# Nanobody variants against a GIY-YIG domain-containing protein

The target is a GIY-YIG domain-containing protein: MTQTPTPSLWLVYMVCCHDGSLYTGITNDLSKRLLAHNAGTASRYTRSRLPVVLAYKESQPTRGKALQREAALKKMSRPQKDRLASPAKT

The starting nanobody, numbered sequentially rather than by an antibody scheme: EVQLVESGGGLVKPGGSLRLSCAASGFTSIPNMMAWFRQAPGKEREFVSAIDELGNALYADSVKGRFTISRDNAKNSLYLQMNSLRAEDTAVYYCAATVRFALTLRNEKGYKYWGQGTLVTVSS

Structure prediction before any mutation:
Amino acid sequence: MTQTPTPSLWLVYMVCCHDGSLYTGITNDLSKRLLAHNAGTASRYTRSRLPVVLAYKESQPTRGKALQREAALKKMSRPQKDRLASPAKT
Amino acid sequence: EVQLVESGGGLVKPGGSLRLSCAASGFTSIPNMMAWFRQAPGKEREFVSAIDELGNALYADSVKGRFTISRDNAKNSLYLQMNSLRAEDTAVYYCAATVRFALTLRNEKGYKYWGQGTLVTVSS
Repeated sequence: MTQTPTPSLWLVYMVCCHDGSLYTGITNDLSKRLLAHNAGTASRYTRSRLPVVLAYKESQPTRGKALQREAALKKMSRPQKDRLASPAKT
Repeated sequence: EVQLVESGGGLVKPGGSLRLSCAASGFTSIPNMMAWFRQAPGKEREFVSAIDELGNALYADSVKGRFTISRDNAKNSLYLQMNSLRAEDTAVYYCAATVRFALTLRNEKGYKYWGQGTLVTVSS
């Protein structure tokens, strides 16, 4: 097993599609979810834009929080997403 | 400090093979994306291939089917297997990485960290 259990198994992630567009989702098994995307069985959006690669991930404490964060990320403009990915330090 | 160090470059005949390595150190977590770029004399640096932390890969059309990118997250190392080499593949090859979200993965501006490069010469 790749990781010991933590308080949260949930992730919000973004994949970068072949055409450069982004797809946002949540998962409790990132490896399995990315495999499904690249097999064409996860989303109509990504199925027509393969291959996809993982561009971003963050942990969330619960599935409910992951869903809230997913919705927030989906509403962000591209410049807002750029600011998220480029923290002021570290 | 973050360091990327390429190795494995050299002189090879057309049709030959070469395997490049890149050792990454100083990262607090494994990079989300690692990539190879190359720069031929007198040309701009161009995208070759990228690989995410799960092993999903992208390739430039000019190398697809001939080059294979891979990474070993335990060793924090990146590799490029180059087969069926051509004179046009002559270039300095650079390892690049980012640990954060980057929107343009096929463009050098998407990568924060860079190695010094390793020379590959494909010549008779």

All structures and binding outcomes described here are computed predictions, and none comes from an experiment.

## Design 1: Thr104Ala + Leu105Asp

Thr104Ala + Leu105Asp is predicted to bind far more weakly than the starting design, which remains the incumbent, or best so far. In the binder's CDR3 loop, Thr104 grazes target Arg78, while Leu105 rests against target Cys16 and Val53. The variant cannot be placed reliably on the target. Pressing a charged aspartate against that nonpolar patch is a likely cause, though the two mutations are not tested separately.

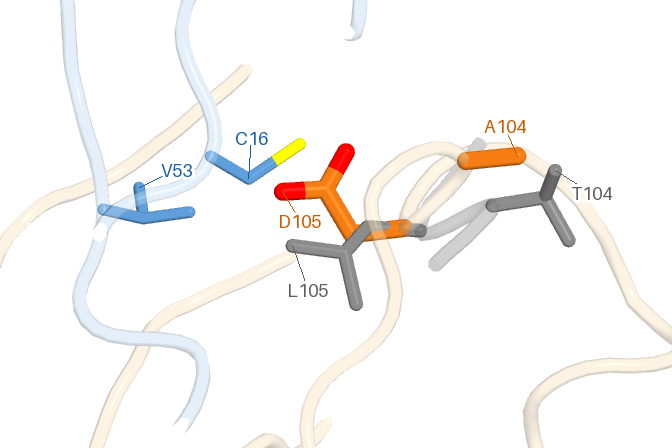
Thr104Ala + Leu105Asp overlaid on the starting pose, with old side chains gray, new ones orange, and target Cys16 and Val53 blue. Only one of the repeated predictions is pictured each time, with dashes for its possible hydrogen bonds; only those that persist from model to model count as bonds in the text.

## Design 2: Leu58Val

Leu58Val brings a large predicted loss and is dropped. Binder Leu58, in CDR2, lies against target Pro51 and Val53, and with valine no dependable binding arrangement emerges. Valine is also hydrophobic but is a carbon shorter, so it may not reach far enough to cover this patch.

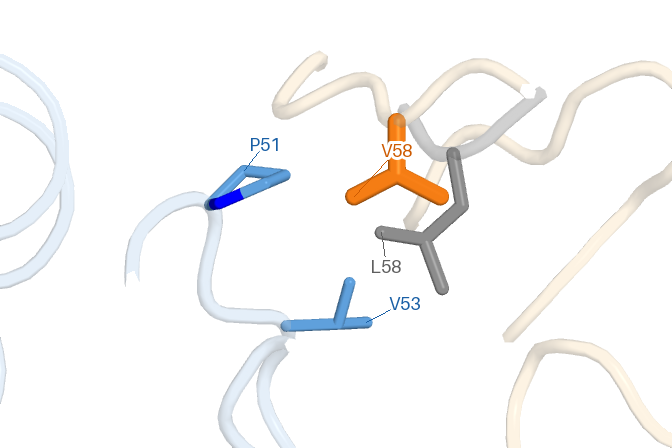
Leu58Val beside target Pro51 and Val53.

## Design 3: Thr104Arg + Leu105Val

Thr104Arg + Leu105Val is predicted to bind much more tightly and becomes the incumbent. Where Thr104 only brushes target Arg78, the longer, positively charged Arg104 forms a salt bridge with target Asp82. Val105 preserves the nonpolar contact with target Cys16 and Val53.

Nearby, binder Ala102 gains a backbone-to-backbone hydrogen bond with target Ala55, and binder Arg106 gains hydrogen bonds to the backbone and side chain of target His18. The whole loop seems to sit better, but neither mutation can take the credit alone.

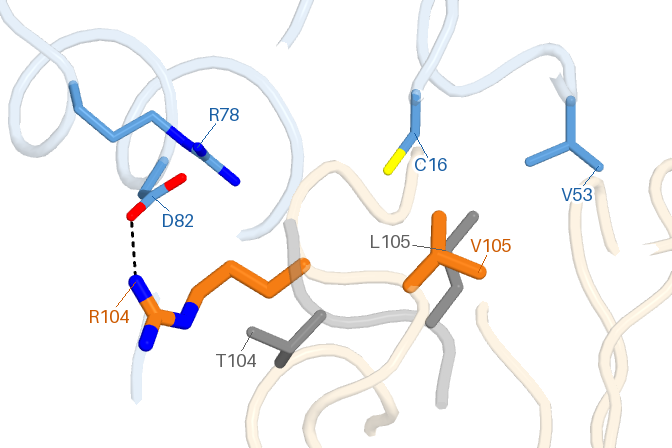
Thr104Arg + Leu105Val with target Cys16, Val53, Arg78 and Asp82.

## Design 4: Leu58Phe

Leu58Phe is predicted to be severely damaging, so the incumbent stands. Leucine's contact with target Pro51 and Val53 gives way to an uncertain placement of the binder. Since both the smaller valine and the larger, rigid phenylalanine fare badly, this site appears to select for shape as well as hydrophobicity.

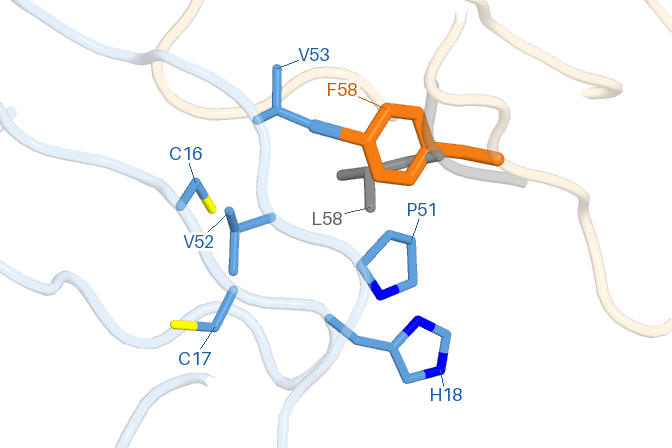
Leu58Phe near target Cys16, His18, Pro51 and Val53.

## Design 5: Asp52Leu

The predicted effect of Asp52Leu is strongly negative, and the aspartate stays. From CDR2, Asp52 sits against target strand residues Val53 and Leu54 and hydrogen-bonds to the latter's backbone. The variant yields no convincing complex. Leucine's side chain cannot make that bond, and may leave a polar backbone group covered but unpartnered.

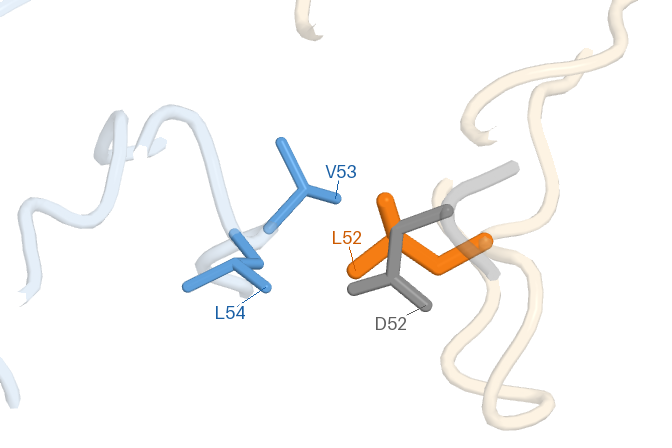
Asp52Leu next to target Val53 and Leu54.

## Design 6: Phe101Pro + Lys112Glu

Phe101Pro + Lys112Glu gives a predicted gain, and both CDR3 mutations are carried forward. Pro101 retains phenylalanine's contacts with target Tyr56 and Ala85 and adds target Leu84, while binder Arg100 now meets target Pro87. Proline restricts the backbone and may hold the loop in a suitable shape. Binder position 112 has no lasting target contact before or after, but its charge reversal could still contribute.

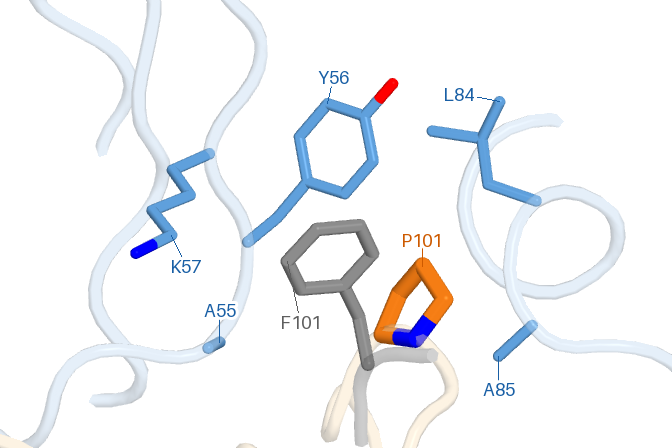
Phe101Pro among target Ala55, Tyr56, Lys57, Leu84 and Ala85.

## Design 7: Leu58Val + Pro101Met

With Leu58Val + Pro101Met, the nanobody is predicted to bind far more weakly, and neither mutation is kept. In the incumbent, Leu58 covers target Pro51 and Val53, and Pro101 touches target Tyr56, Leu84 and Ala85. The variant has no well-defined position. Leu58Val already causes a large predicted loss alone, so this design says little about methionine.

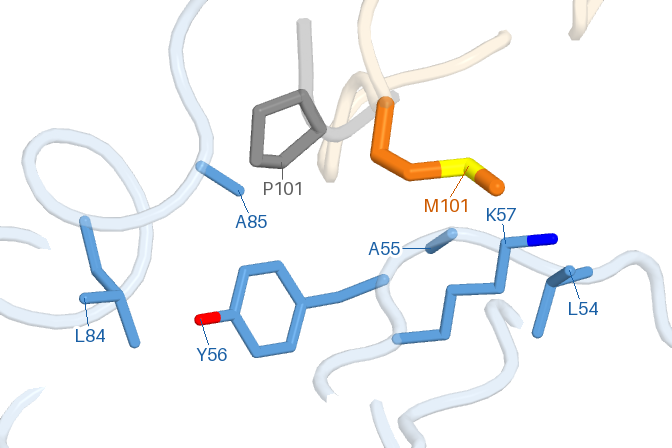
Pro101Met with target Tyr56, Leu84, Ala85 and their neighbors.

## Design 8: Leu54Gln + Leu103Asn

A large predicted loss follows from Leu54Gln + Leu103Asn, leaving the incumbent in place. Binder Leu54, in CDR2, contacts target Leu30, Leu34 and Leu54. Binder Leu103, in CDR3, nestles among target Leu22, Ala55, Lys81, Asp82 and Ala85, with its backbone hydrogen-bonded to target Arg78. No trustworthy complex is modelled for the variant. Polar amides probably substitute poorly for leucine's hydrophobic packing at one or both sites.

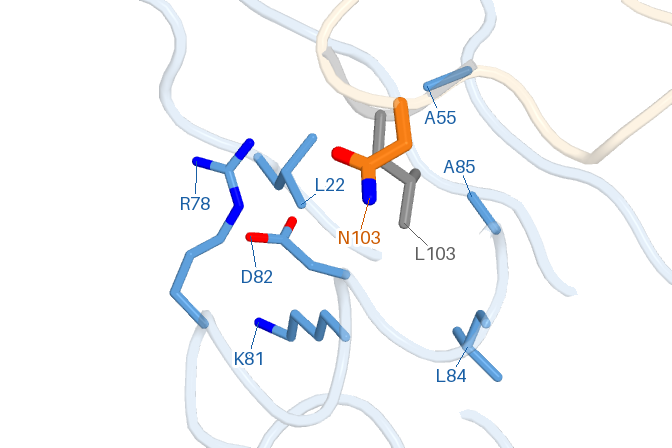
Leu103Asn overlaid on the incumbent's pose, near target Leu22, Ala55, Arg78, Lys81, Asp82 and Ala85.

## Design 9: Leu54Val

Leu54Val is predicted to bind more weakly and is not retained. Leucine reaches target Leu30, Leu34 and Leu54, whereas valine only skims Leu34, suggesting that length matters here. Contacts also disappear in CDR3, where binder Arg100 leaves target Pro87 and binder Leu103 leaves target Ala55. A small change in one loop can thus affect another.

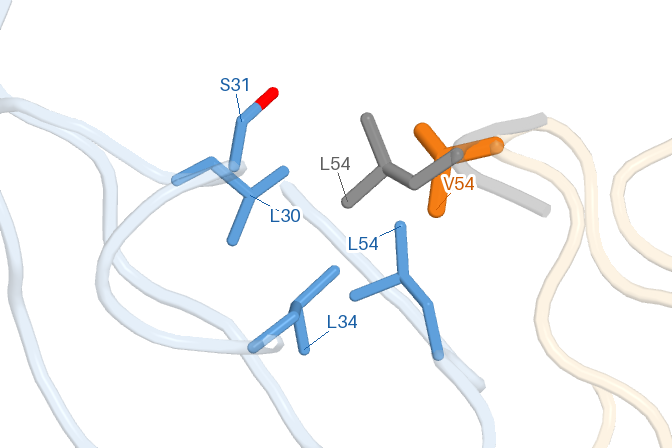
Binder Leu54Val facing target Leu30, Ser31, Leu34 and Leu54.

## Design 10: Ala102Ile

Ala102Ile is predicted to be advantageous and joins the incumbent. This CDR3 residue keeps its backbone hydrogen bond with target Ala55, and binder framework residue Asp61 gains a hydrogen bond to target His18. Meanwhile, binder Glu53 and Leu54 lose their packing against target Leu54, and binder Pro101 loses target Leu84.

These mixed changes do not clearly explain the gain. One possibility is that isoleucine, which branches close to the backbone, favors an extended conformation suited to pairing with the target strand.

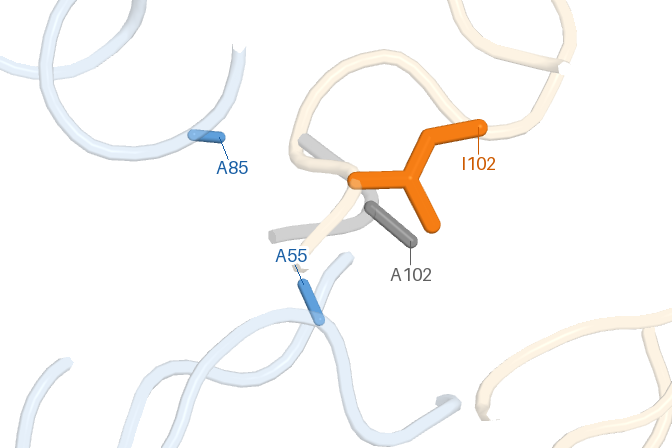
Ala102Ile alongside target Ala55 and Ala85.

## Design 11: Gly110Glu

Gly110Glu has a strongly negative predicted effect, so glycine is kept. Gly110, in CDR3, makes no persistent target contact, and glutamate only brushes target Ala85, which hardly accounts for the loss. Glycine may permit a backbone shape that the loop needs, or the new negative charge may be unwelcome near target Asp82.

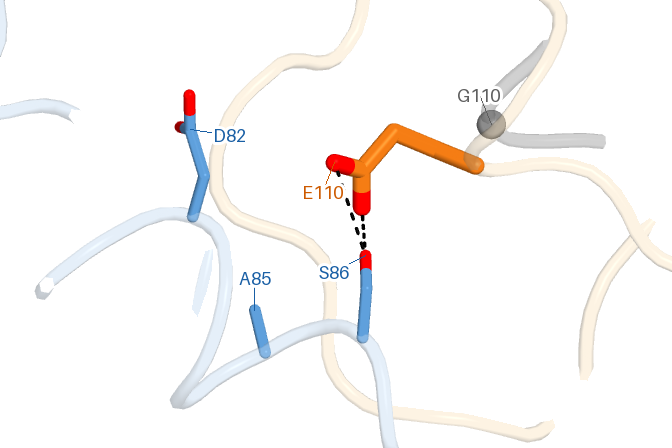
Gly110Glu near target Asp82, Ala85 and Ser86.

## Design 12: Ile102Trp + Tyr111Ser

Ile102Trp + Tyr111Ser is predicted to be highly damaging and is set aside. Ile102 pairs with the backbone of target Ala55, while Tyr111, also in CDR3, has no stable target contact. The variant's placement is unresolved. Tryptophan may be too bulky beside the strand, or removing the tyrosine ring may deprive the loop of internal support.

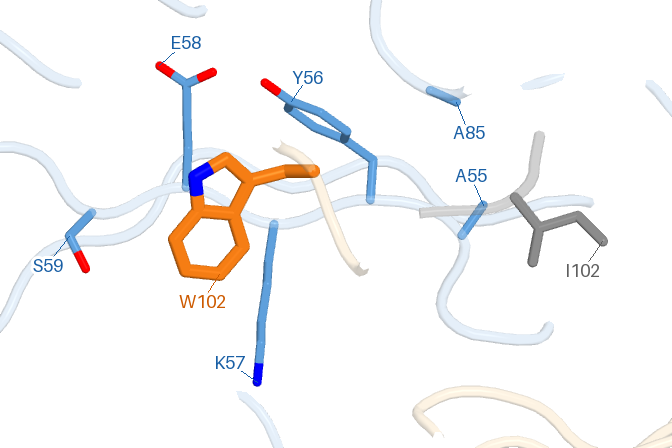
Ile102Trp overlaid on the incumbent's pose, beside target Ala55 through Ser59 and Ala85.

## Design 13: Leu103Lys

Leu103Lys is predicted to bind much more weakly, and the incumbent holds. Leu103 fits among target Met14, Leu22, Ala55 and Lys81, with a hydrogen bond from its backbone to target Arg78. With lysine, the binder finds no reliable seat. Burying a charge in this largely nonpolar pocket is probably costly, especially with positively charged target residues nearby.

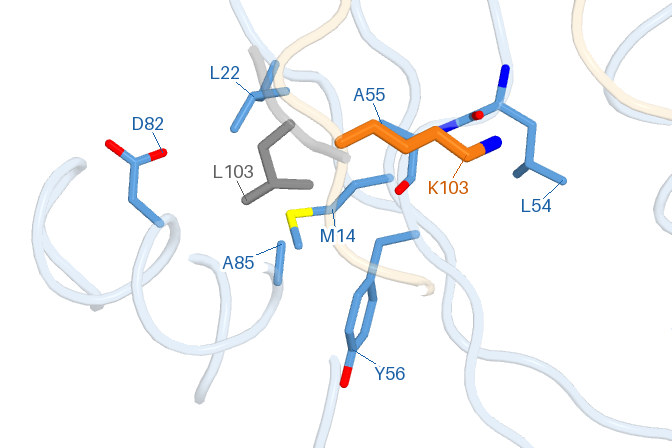
Leu103Lys overlaid on the incumbent's pose, among target Met14, Leu22, Ala55, Asp82 and Ala85.

## Design 14: Arg100Gly + Arg106Leu

Arg100Gly + Arg106Leu produces a large predicted loss, so both CDR3 arginines stay. Gly100 gives up the contact with target Pro87, and Leu106 trades the hydrogen bonds to target His18 for packing against target Gly20. Binder Leu54 also loses target Leu30, and binder Leu103 loses target Met14. The missing hydrogen bonds and a more flexible loop could each contribute.

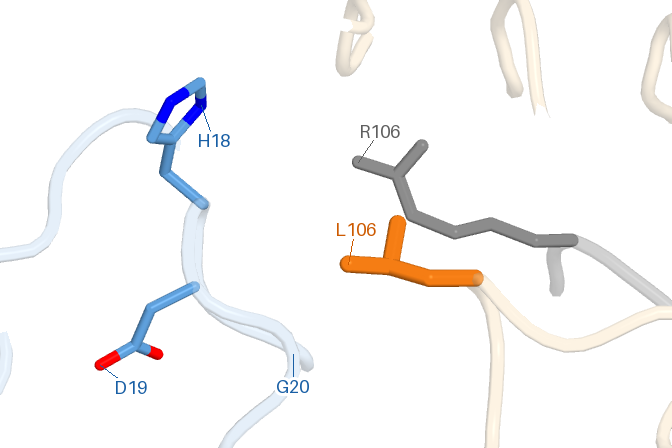
Arg106Leu by target His18, Asp19 and Gly20.

## Design 15: Met33Tyr

For Met33Tyr, the predicted effect is sharply negative, and methionine remains. Met33, in CDR1, leans on target Val53, but the tyrosine variant cannot be positioned with confidence. Several binder side chains crowd around that valine, so a flexible methionine may fit where a rigid ring cannot.

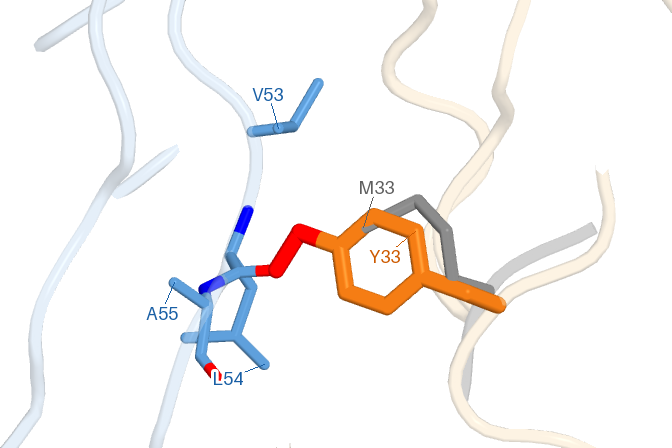
Met33Tyr against target Val53, Leu54 and Ala55.

## Design 16: Glu53Arg + Leu103Ile

Glu53Arg + Leu103Ile is predicted to bind far more weakly and is discarded. Glu53, in CDR2, forms a salt bridge with target Lys57, and Leu103 occupies the pocket lined by target Met14 and Leu22. The variant's contacts are too uncertain to read. Arginine would be expected to repel the lysine, and isoleucine's different branching may fit the pocket poorly, but their effects cannot be separated.

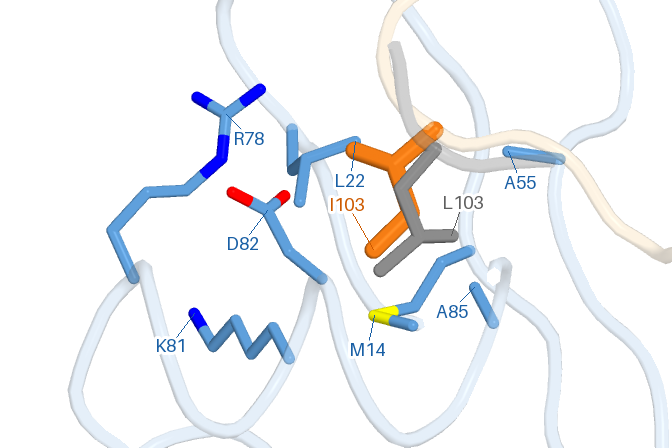
Leu103Ile surrounded by target Met14, Leu22, Ala55, Arg78 and Lys81.

## Design 17: Leu58Trp + Ile102Trp

Leu58Trp + Ile102Trp carries a heavy predicted loss, and the incumbent is unchanged. Leu58 normally meets target Pro51 and Val53, and Ile102 bonds to the backbone of target Ala55. No credible arrangement emerges with the tryptophans. Crowding at binder position 58 would agree with the phenylalanine result, although Trp102 may also be responsible.

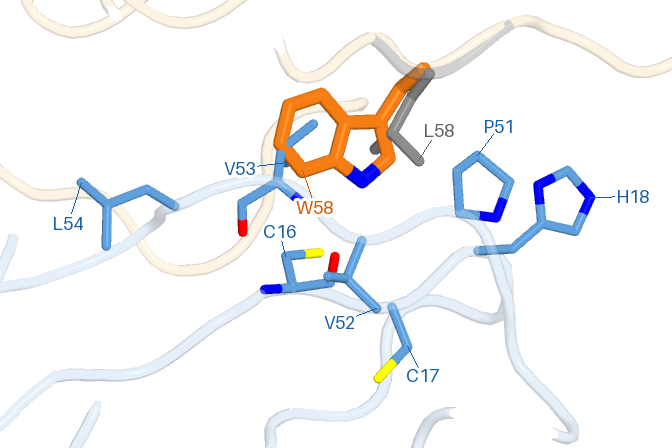
Leu58Trp overlaid on the incumbent's pose, near target Cys16, His18, Pro51 and Val53.

## Design 18: Leu54Glu + Pro101Leu

Leu54Glu + Pro101Leu is predicted to be very damaging and is not carried forward. Binder Leu54 contacts target Leu30 and Leu34, whereas glutamate finds no steady partner. Pro101 touches target Tyr56 and Ala85, while Leu101 lies along target Leu54 through Lys57 and hydrogen-bonds through its backbone to target Ser86.

The binder shifts, and its Asn56 picks up target Pro51. However, binder Asp52 loses its packing and hydrogen bond with target Leu54, and binder Glu53 loses its salt bridge to target Lys57. The new contacts apparently cannot make up for the disruption of CDR2.

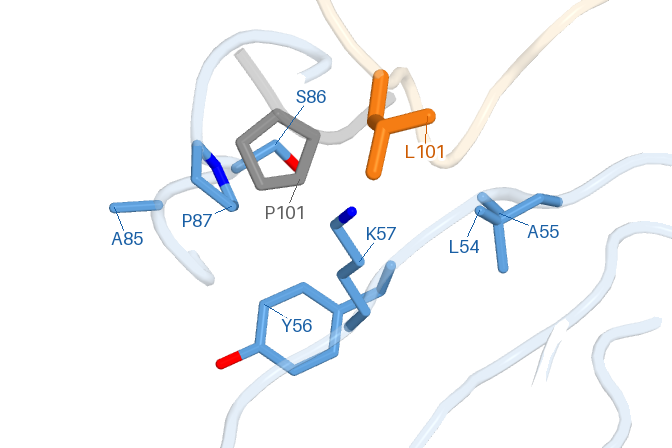
Pro101Leu with target Leu54 through Lys57 and Ala85 through Pro87.

## The resulting nanobody

The best overall is design 10, which carries Phe101Pro + Ala102Ile + Thr104Arg + Leu105Val + Lys112Glu. It is predicted to bind far more tightly than the start, and its interface is modelled with confidence.

Its sequence is: EVQLVESGGGLVKPGGSLRLSCAASGFTSIPNMMAWFRQAPGKEREFVSAIDELGNALYADSVKGRFTISRDNAKNSLYLQMNSLRAEDTAVYYCAATVRPILRVRNEKGYEYWGQGTLVTVSS

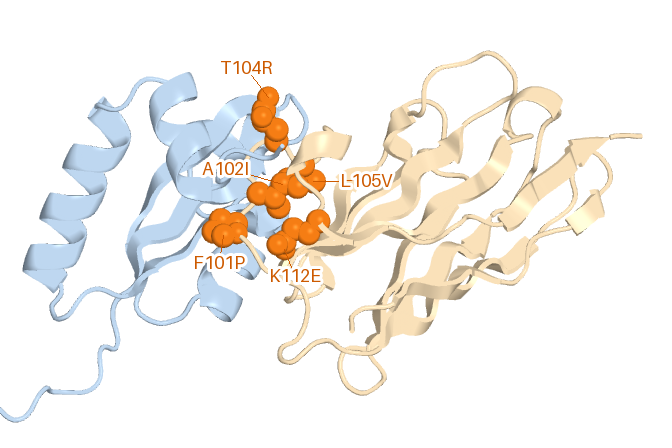
The whole final complex, with the target pale blue, the binder pale orange, and side chains that differ from the start as orange spheres.

## What this target wants from a binder

The predictions favor closely fitted nonpolar side chains. Binder Met33, Leu58 and Val105 gather around target Val53, binder Leu54 reaches the target helix at Leu30 and Leu34, and binder Leu103 fills the pocket by target Met14 and Leu22. Leucine is preferred over every alternative tested alone at binder positions 54, 58 and 103.

Around these patches, the favored design supplies matching polar groups. Binder Glu53 and Arg104 pair with target Lys57 and Asp82, respectively. Hydrogen bonds link binder Asp52 to the backbone of target Leu54, binder Asn56 to target Asn38, and binder Asp61 and Arg106 to target His18. In CDR3, the predictions also favor isoleucine at 102, whose backbone pairs with target Ala55, glycine at 110, and proline at 101, introduced together with Glu112.

They argue against charged or polar replacements at the nonpolar sites, aromatic rings at binder positions 33 and 58, shortening binder Leu54 or Leu58 to valine, and giving up the surrounding hydrogen bonds and salt bridges.